Minibinder design against a bacterial YjbQ family protein

The target is a bacterial YjbQ family protein, with this sequence: MIFLRNYFLNTTPEVDVLSVIHEVTRTIRESAASEGLVTISVPAPGGALAILEPLPDIIAKFKEAIRIFPGENEQTKNRRKEEVLVGPRVVAAILGKSLSIPFKDGRLLLAPREEPVLVDLERKGLRREFYVQVVGADMRQQGRVPQQMARR

The starting design is a 90-residue minibinder: NWFRDYYGDDLEAYKSYLGQAFERYARVRKAAENGEIEQARESLEEVLEMLGEIRDYVRENLSEEEVREAARRRYGDEEELLEEFLELLQ

Folding the sequences together gives this model.
């Protein structure tokens, strides 16, 4: 089965790192899947995803590490002729804009205390959208209706 | 209760969830300060739902001091905001 939710988070007007584990685990619960894959994606330019332990010191060093990229303040025009920053788009591409995480018994298979985080590189405090999609199995439904029998 | 079903009596899971809820509550304040009232309301509803899932366990198993410590795990310590959060937990 496939189950999709979208969510929104409010970011601050600096590089921001926010855990999305609540939305991920909620989506898994609502899907009724006992095991499978969960995929998280950020469709907006300058948004990215990472897996880290969201301790203040780790987040601070992560932000420091991603500040030094060519073109951080350089601007260009998008298809709608709007001025946009080059650096956030490059960093987002390097970090990645989606994650897929296996889960079993409703728990993500990650190292202890690691969480998926949304990284907002646009340095604008705005409402950011992201998607969470579960592909999994409901153990009570797997054996009930063989597809060949359903056609007959 | 889904949280109890997922984590059972894992004390560290409840403490972590308290930290998540407090961090989310702090963002309710930021959304309101930015004039984003609908987003603030939506975020507050999420926080209240999170707290409702753990309230009974927290009341039975954690002291107020332990709740304060767990809540501060992520956001740090703004005392006035923490007091507001603790009132919501009750």
């Amino acid at each position: 089965m496939i189950f999709l939710r979208n969510y929104f988070l409010n970011t601050t007007p600096e590089v921001d790192v926010l855990s999305v584990i609540h939305e991920v685990t909620r989506t898994i619960r609502e899907s009724a899947a006992s095991e499978g894959l969960v995929t998280i994606s950020v469709p907006a330019p300058g948004g990215a995803l990472a897996i880290l332990e969201p301790l203040p010191d780790i987040i601070a060093k992560f932000k420091e590490a991603i500040r030094i990229f060519p073109g951080e303040n350089e601007q260009t025009k998008n298809r709608r002729k709007e001025e946009v920053l080059v650096g956030p788009r490059v960093v987002a591409a390097i970090l990645g804009k989606s994650l897929s995480i296996p889960f079993k018994d409703g728990r993500l298979l990650l190292a202890p205390r690691e969480e998926p985080v949304l990284v907002d590189l646009e340095r604008k405090g705005l409402r950011r959208e992201f998607y969470v999609q579960v592909v999994g199995a409901d153990m009570r439904q797997q054996g009930r209706v063989p597809q060949q029998m359903a056609r007959r | 209760n889904w949280f109890r079903d997922y984590y059972g009596d894992d004390l560290e899971a409840y403490k972590s969830y308290l930290g998540q809820a407090f961090e989310r509550y702090a963002r309710v304040r930021k959304a309101a300060e930015n004039g984003e009232i609908e987003q603030a309301r939506e975020s507050l509803e999420e926080v209240l739902e999170m707290l409702g899932e753990i309230r009974d366990y927290v009341r039975e198993n954690l002291s107020e001091e332990e709740v304060r410590e767990a809540a501060r795990r992520r956001y740090g310590d703004e005392e006035e905001l923490l007091e507001e959060f603790l009132e919501l937990l009750q």

Every effect described comes from scoring a predicted structure, and neither structures nor outcomes have been checked by experiment.

The first mutant, K30R, changes a lysine in binder helix 2 that rests against target Thr12. It scores level with the starting design, which stays the working design. Arginine makes the same contact, so either long, basic side chain seems to serve.

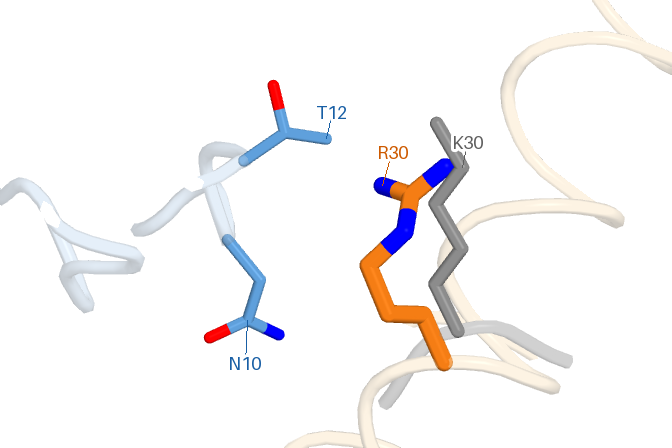
K30R near target Asn10 and Thr12, with the old side chain gray, the new one orange and target residues blue. Only one of the repeated predictions is pictured each time, with dashes for its possible hydrogen bonds; a bond that most other predictions lack is treated as absent in the text.

Y6Q replaces a helix 1 tyrosine that lies against target Gly106. The mutant scores above the start and becomes the working design. Gln6 packs on target Leu108 and hydrogen-bonds to its backbone, and the pose shifts. Binder Asp10 and Glu12 now reach target Arg113, while target Glu115 trades its salt bridge with binder Arg74 for a hydrogen bond with Gln20. The slimmer amide probably helps both through its own bond and by letting the binder settle differently.

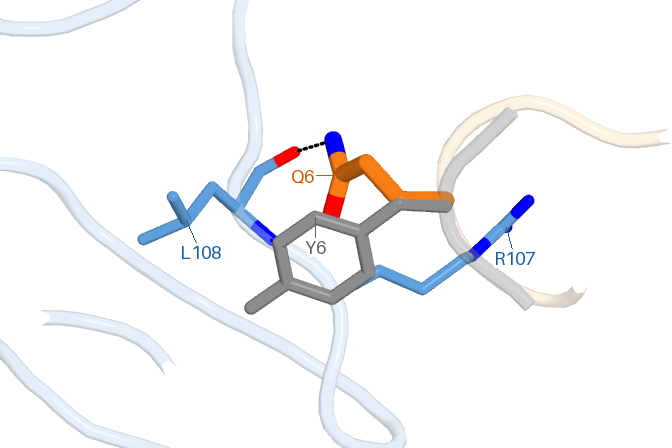
Y6Q beside target Arg107 and Leu108, with the old binder laid onto the new pose.

D10Y/Q20E/Q39N/R74Y alters the binder's salt bridge to target Arg113 and its hydrogen bonds to Glu115, Arg127 and the Val17 backbone, respectively. This mutant scores below the working design. Tyr10 meets Arg113 without a charge pair, Glu20 moves to target Ser19, Asn39 bonds to target Asn10 and Arg127, and Tyr74 lies on target Pro56 and Ile59. Losing the salt bridge and the Glu115 bond may be costly, but the four effects cannot be separated.

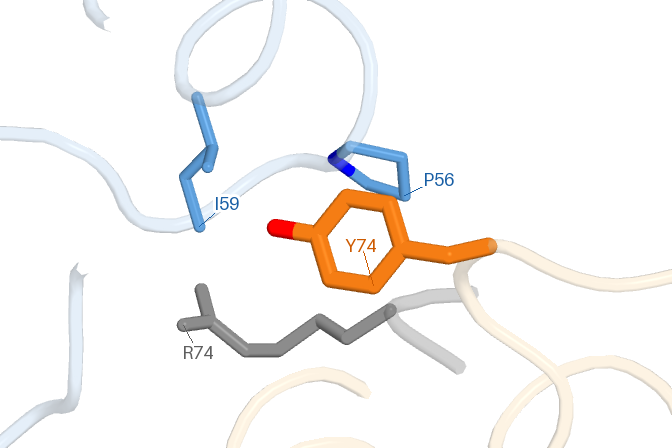
R74Y near target Pro56 and Ile59, with the old binder laid onto the new pose.

R74Y alone changes the loop arginine that bonds to the backbone of target Val17. It scores far above the working design and is carried forward. Tyr74 packs on target Pro56 and hydrogen-bonds to the Pro54 backbone, and binder Gln20 also touches Pro54. Aromatic rings stack well on proline, which likely suits this patch better than a flexible, charged chain. The preceding loss therefore probably came from the accompanying replacements.

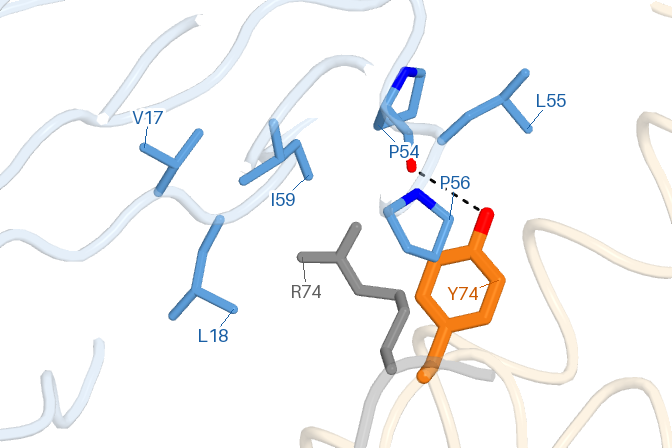
R74Y among target Val17, Pro54, Pro56 and Ile59.

In helix 3, E49I replaces the glutamate paired with target Arg26. The score is essentially unchanged, and Glu49 stays. Ile49 packs on target His22 and binder Tyr17 picks up target Ile21, so new packing may offset the missing salt bridge.

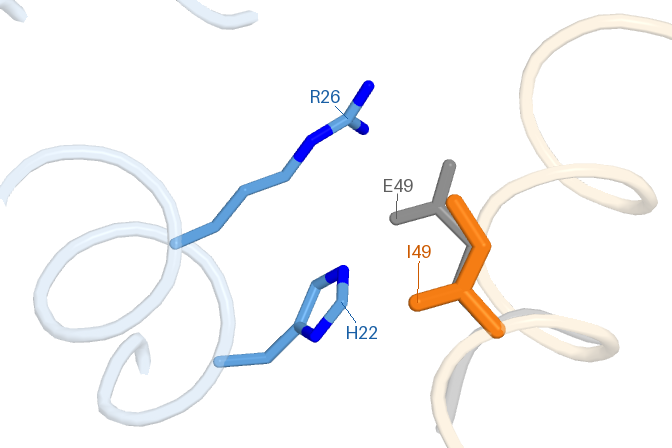
E49I beside target His22 and Arg26.

D10E lengthens the loop aspartate that both packs and pairs with target Arg113. The mutant scores far below the working design. Glu10 keeps the salt bridge but loses the packing, which suggests that the right charge is insufficient without a close fit. Aspartate may also suit the loop's shape, since the contacts alone hardly explain so large a drop.

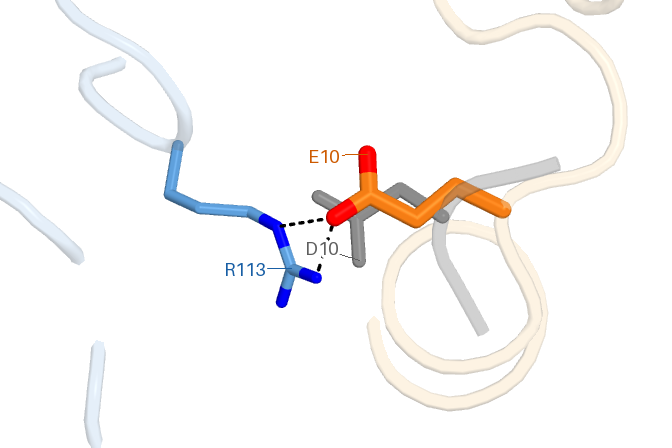
D10E next to target Arg113.

Binder Arg27, in helix 2, forms a salt bridge with target Asp16, packs on Leu18 and bonds to the Asn10 backbone. With R27N, the score falls far below that of the working design. Asparagine keeps the backbone bond but loses Asp16 and Leu18, apparently lacking the charge and length to span all three.

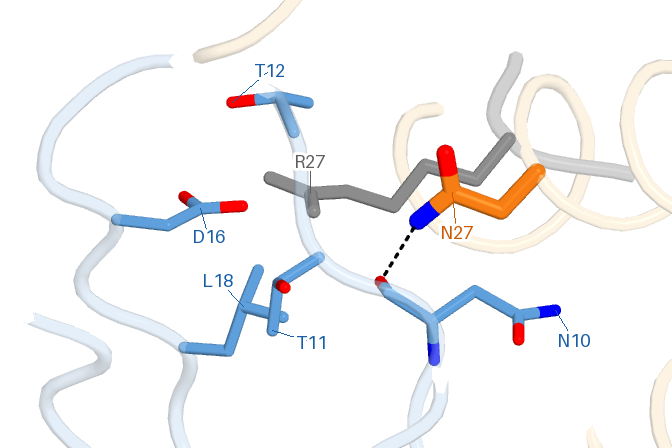
R27N with target Asn10, Asp16 and Leu18.

Y74F removes the hydroxyl from the binder ring that sits on target Pro56 and bonds to the Pro54 backbone. The two designs score alike, and Tyr74 is retained. Phenylalanine keeps the packing without the hydrogen bond, implying that the ring supplies most of the benefit.

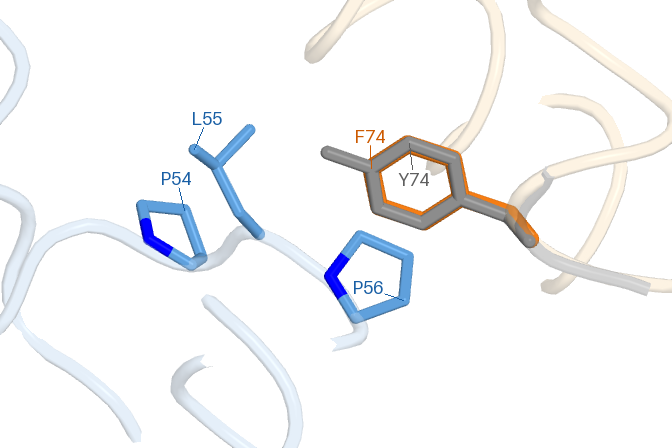
Y74F against target Pro54, Leu55 and Pro56.

Q6Y/D10Y/Q20F/E49A changes the binder residues touching target Arg107 and Leu108, Arg113, Pro54 and Arg26, respectively. It scores far below the working design, and the prediction finds no reliable placement for the binder. Undoing the helpful glutamine while removing two salt bridges is a plausible cause, though no single replacement can be blamed.

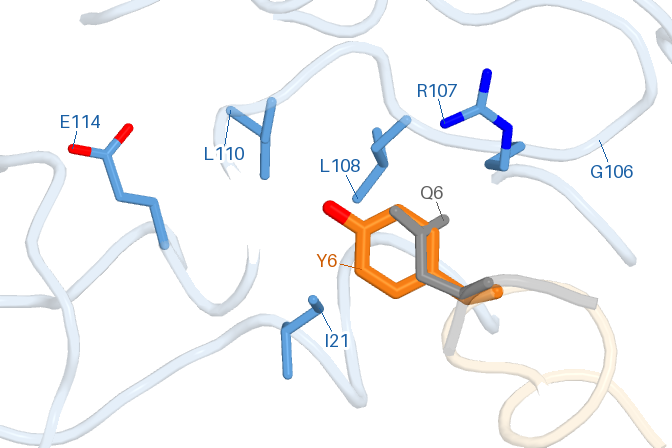
Q6Y near target Gly106, Arg107 and Leu108, with the mutant laid onto the earlier design's pose.

D10G/R27L/E42Q/E49D replaces the binder's salt-bridge partners for target Arg113, Asp16, Arg127 and Arg26. The result is a score far below the working design's, with the docking left uncertain. Three charges vanish and the fourth is held on a shorter chain. Positions 10 and 27 have each proved sensitive alone, making them the likeliest contributors.

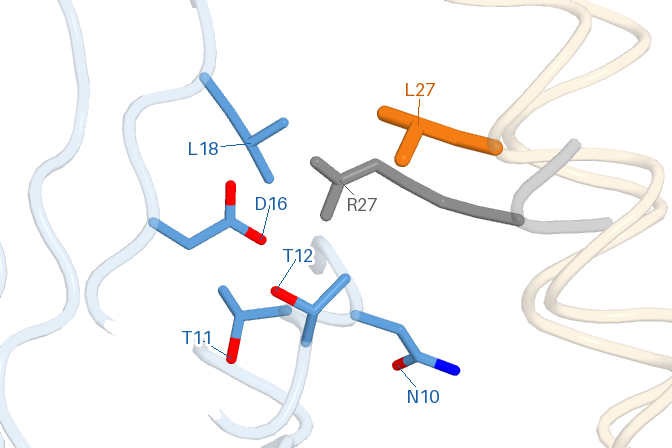
R27L near target Asn10, Asp16 and Leu18.

R24K changes a helix 2 arginine that pairs with target Glu23 and bonds to the Ser19 backbone. This mutant scores far below the working design. Lysine keeps the salt bridge but loses the backbone bond, and binder Glu46 loses its hydrogen bond to target His22. Arginine's broad guanidinium group can probably serve two partners where lysine's single amine cannot.

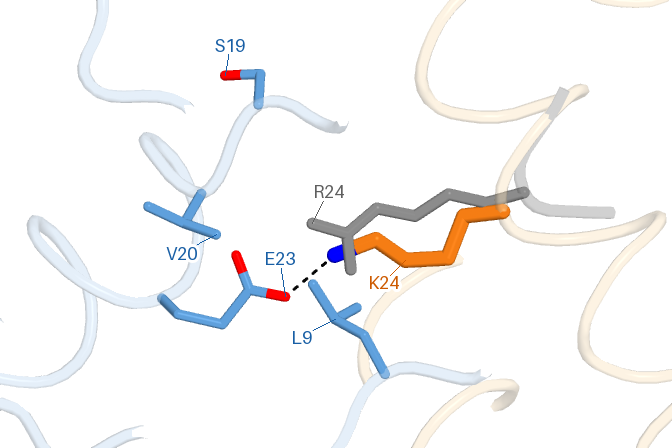
R24K beside target Ser19 and Glu23.

E12R reverses the charge of a helix 2 residue lying against target Arg113. It scores on a par with the working design and is not adopted. Arg12 still packs there despite the neighbouring positive charge, so this contact appears largely indifferent to charge.

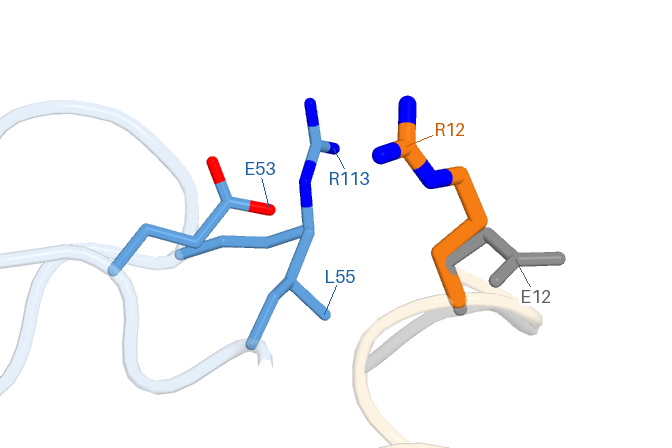
E12R near target Glu53, Leu55 and Arg113.

R27Q puts a longer amide than asparagine in place of the binder arginine that spans target Asn10, Asp16 and Leu18. The score lands far below the working design's. Gln27 holds only Asn10, just as Asn27 did, and small gains elsewhere do not compensate. The extra carbon evidently cannot substitute for arginine's charge and reach.

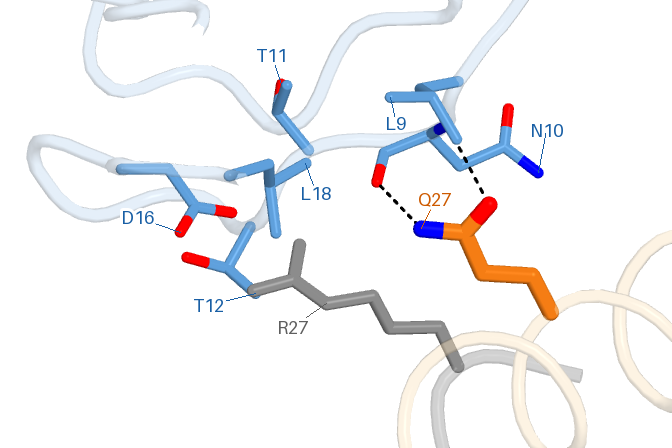
R27Q with target Asn10, Asp16 and Leu18.

In A31F/Q39E/E42L/E49I, the original binder residues graze target Asn10, pack on Arg127, pair with Arg127 and pair with Arg26, respectively. The mutant scores below the working design. Phe31 packs on Asn10, Glu39 takes over the Arg127 salt bridge, Leu42 finds no lasting partner and Ile49 lies on target His22. Binder Trp2 also loses target Ile21. E49I was neutral alone, so the other replacements or their combination probably account for the decline.

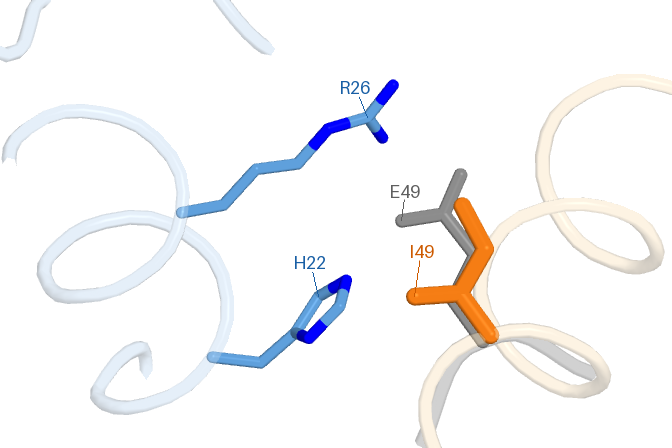
E49I, one of the four replacements, beside target His22 and Arg26.

E42D shortens the helix 3 glutamate paired with target Arg127. The score holds about steady, and Glu42 is kept. Asp42 makes no consistent contact with the target, suggesting that this salt bridge contributes little.

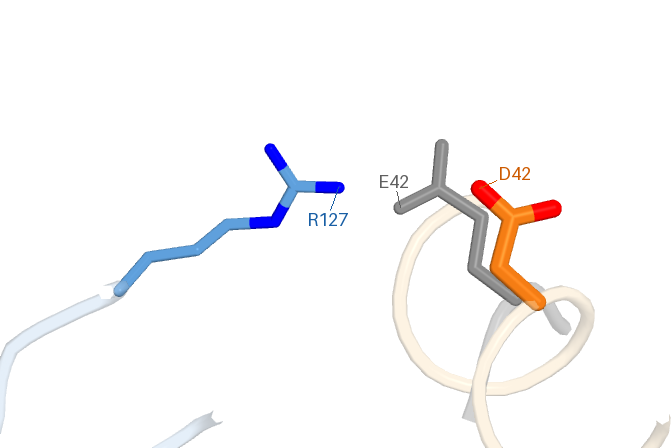
E42D near target Arg127.

Q6R/Q20E/Q39L/E53Q affects the binder's contacts with target Arg107 and Leu108, Pro54 and Arg127, plus a glancing touch on His22 and Arg29. It scores far below the working design. Arg6 turns to target Ile21 and the Glu114 backbone, and Glu20 sits close to the like-charged target Glu115. Leu39 packs on target Phe8, Asn10 and Arg127, while Gln53 has no stable contact. The lost Leu108 bond and the charge repulsion are both plausible causes, but neither is isolated.

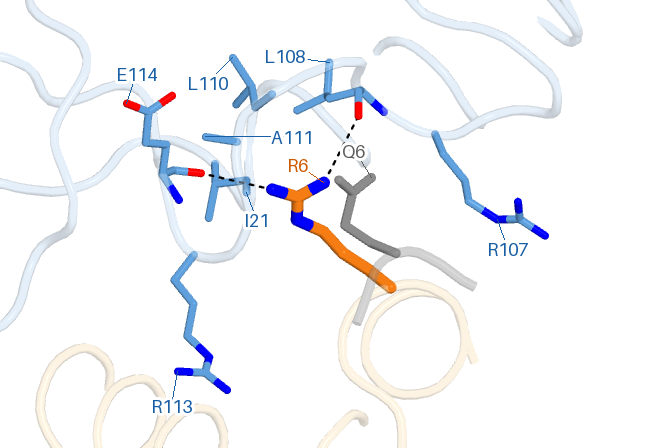
Q6R among target Ile21, Arg107, Leu108 and Glu114.

W2Q/D5R/Y7M/E46I changes three residues in helix 1 and one in helix 3. Binder Trp2 packs on target Ile21 and Thr25, Asp5 brushes Arg107, and Tyr7 packs on Ile21. Binder Glu46 bonds to target His22 and pairs with Arg26, but lies close to Glu23. The mutant scores above the working design and replaces it. Gln2 keeps Thr25 and bonds to the target Gly106 backbone, Arg5 bonds to the Asp105 backbone, Met7 packs on Glu115, and Ile46 packs on His22. The new backbone bonds and relief of repulsion from Glu23 may both help, though the credit belongs to the set.

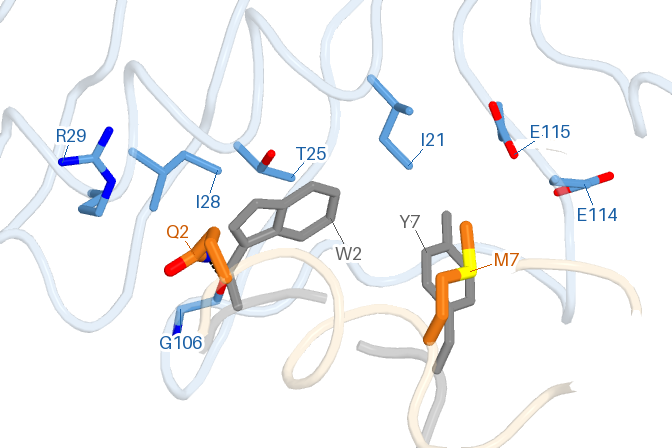
W2Q and Y7M near target Ile21, Thr25, Gly106 and Glu115.

R27F substitutes an aromatic ring for the binder arginine contacting target Asn10, Asp16 and Leu18. It scores far below the new working design and yields no dependable pose. A ring might cover Leu18, but it can supply neither the salt bridge nor a side-chain hydrogen bond, which probably explains the loss.

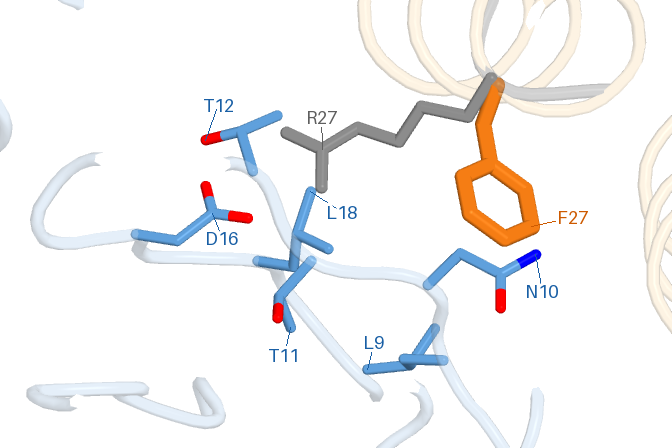
R27F near target Asn10, Asp16 and Leu18, with the mutant laid onto the earlier design's pose.

The best design overall carries W2Q/D5R/Y6Q/Y7M/E46I/R74Y. It scores far above the start, and its interface is predicted with confidence.

Its sequence is: NQFRRQMGDDLEAYKSYLGQAFERYARVRKAAENGEIEQARESLEIVLEMLGEIRDYVRENLSEEEVREAARRYYGDEEELLEEFLELLQ

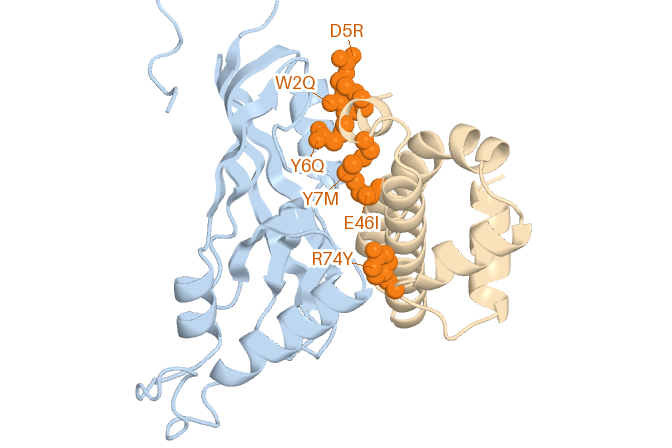
The whole final complex, with the target pale blue, the binder pale orange and side chains that differ from the start as orange spheres.

The predictions favor a binder with three closely fitted charged residues: Arg27 spanning target Asn10, Asp16 and Leu18, Arg24 joining target Glu23 to the Ser19 backbone, and Asp10 tucked against target Arg113. They also favor an aromatic ring at binder position 74 on target Pro56, with tyrosine and phenylalanine about equal, and Gln6 bonding to the target Leu108 backbone. Binder Gln2, Arg5, Met7 and Ile46 are favored as a group, adding backbone bonds along the target's Asp105–Gly106 loop and packing on Glu115 and His22.

Binder positions 12, 30, 42 and 49 tolerate the single replacements tried. The changes to avoid are neutral residues at 27, lysine at 24 and glutamate at 10. More tentatively, an acid at binder position 20, near target Glu115, is also suspect. At the sensitive positions, the modelled interface appears to need the side chain's length and shape as well as its charge.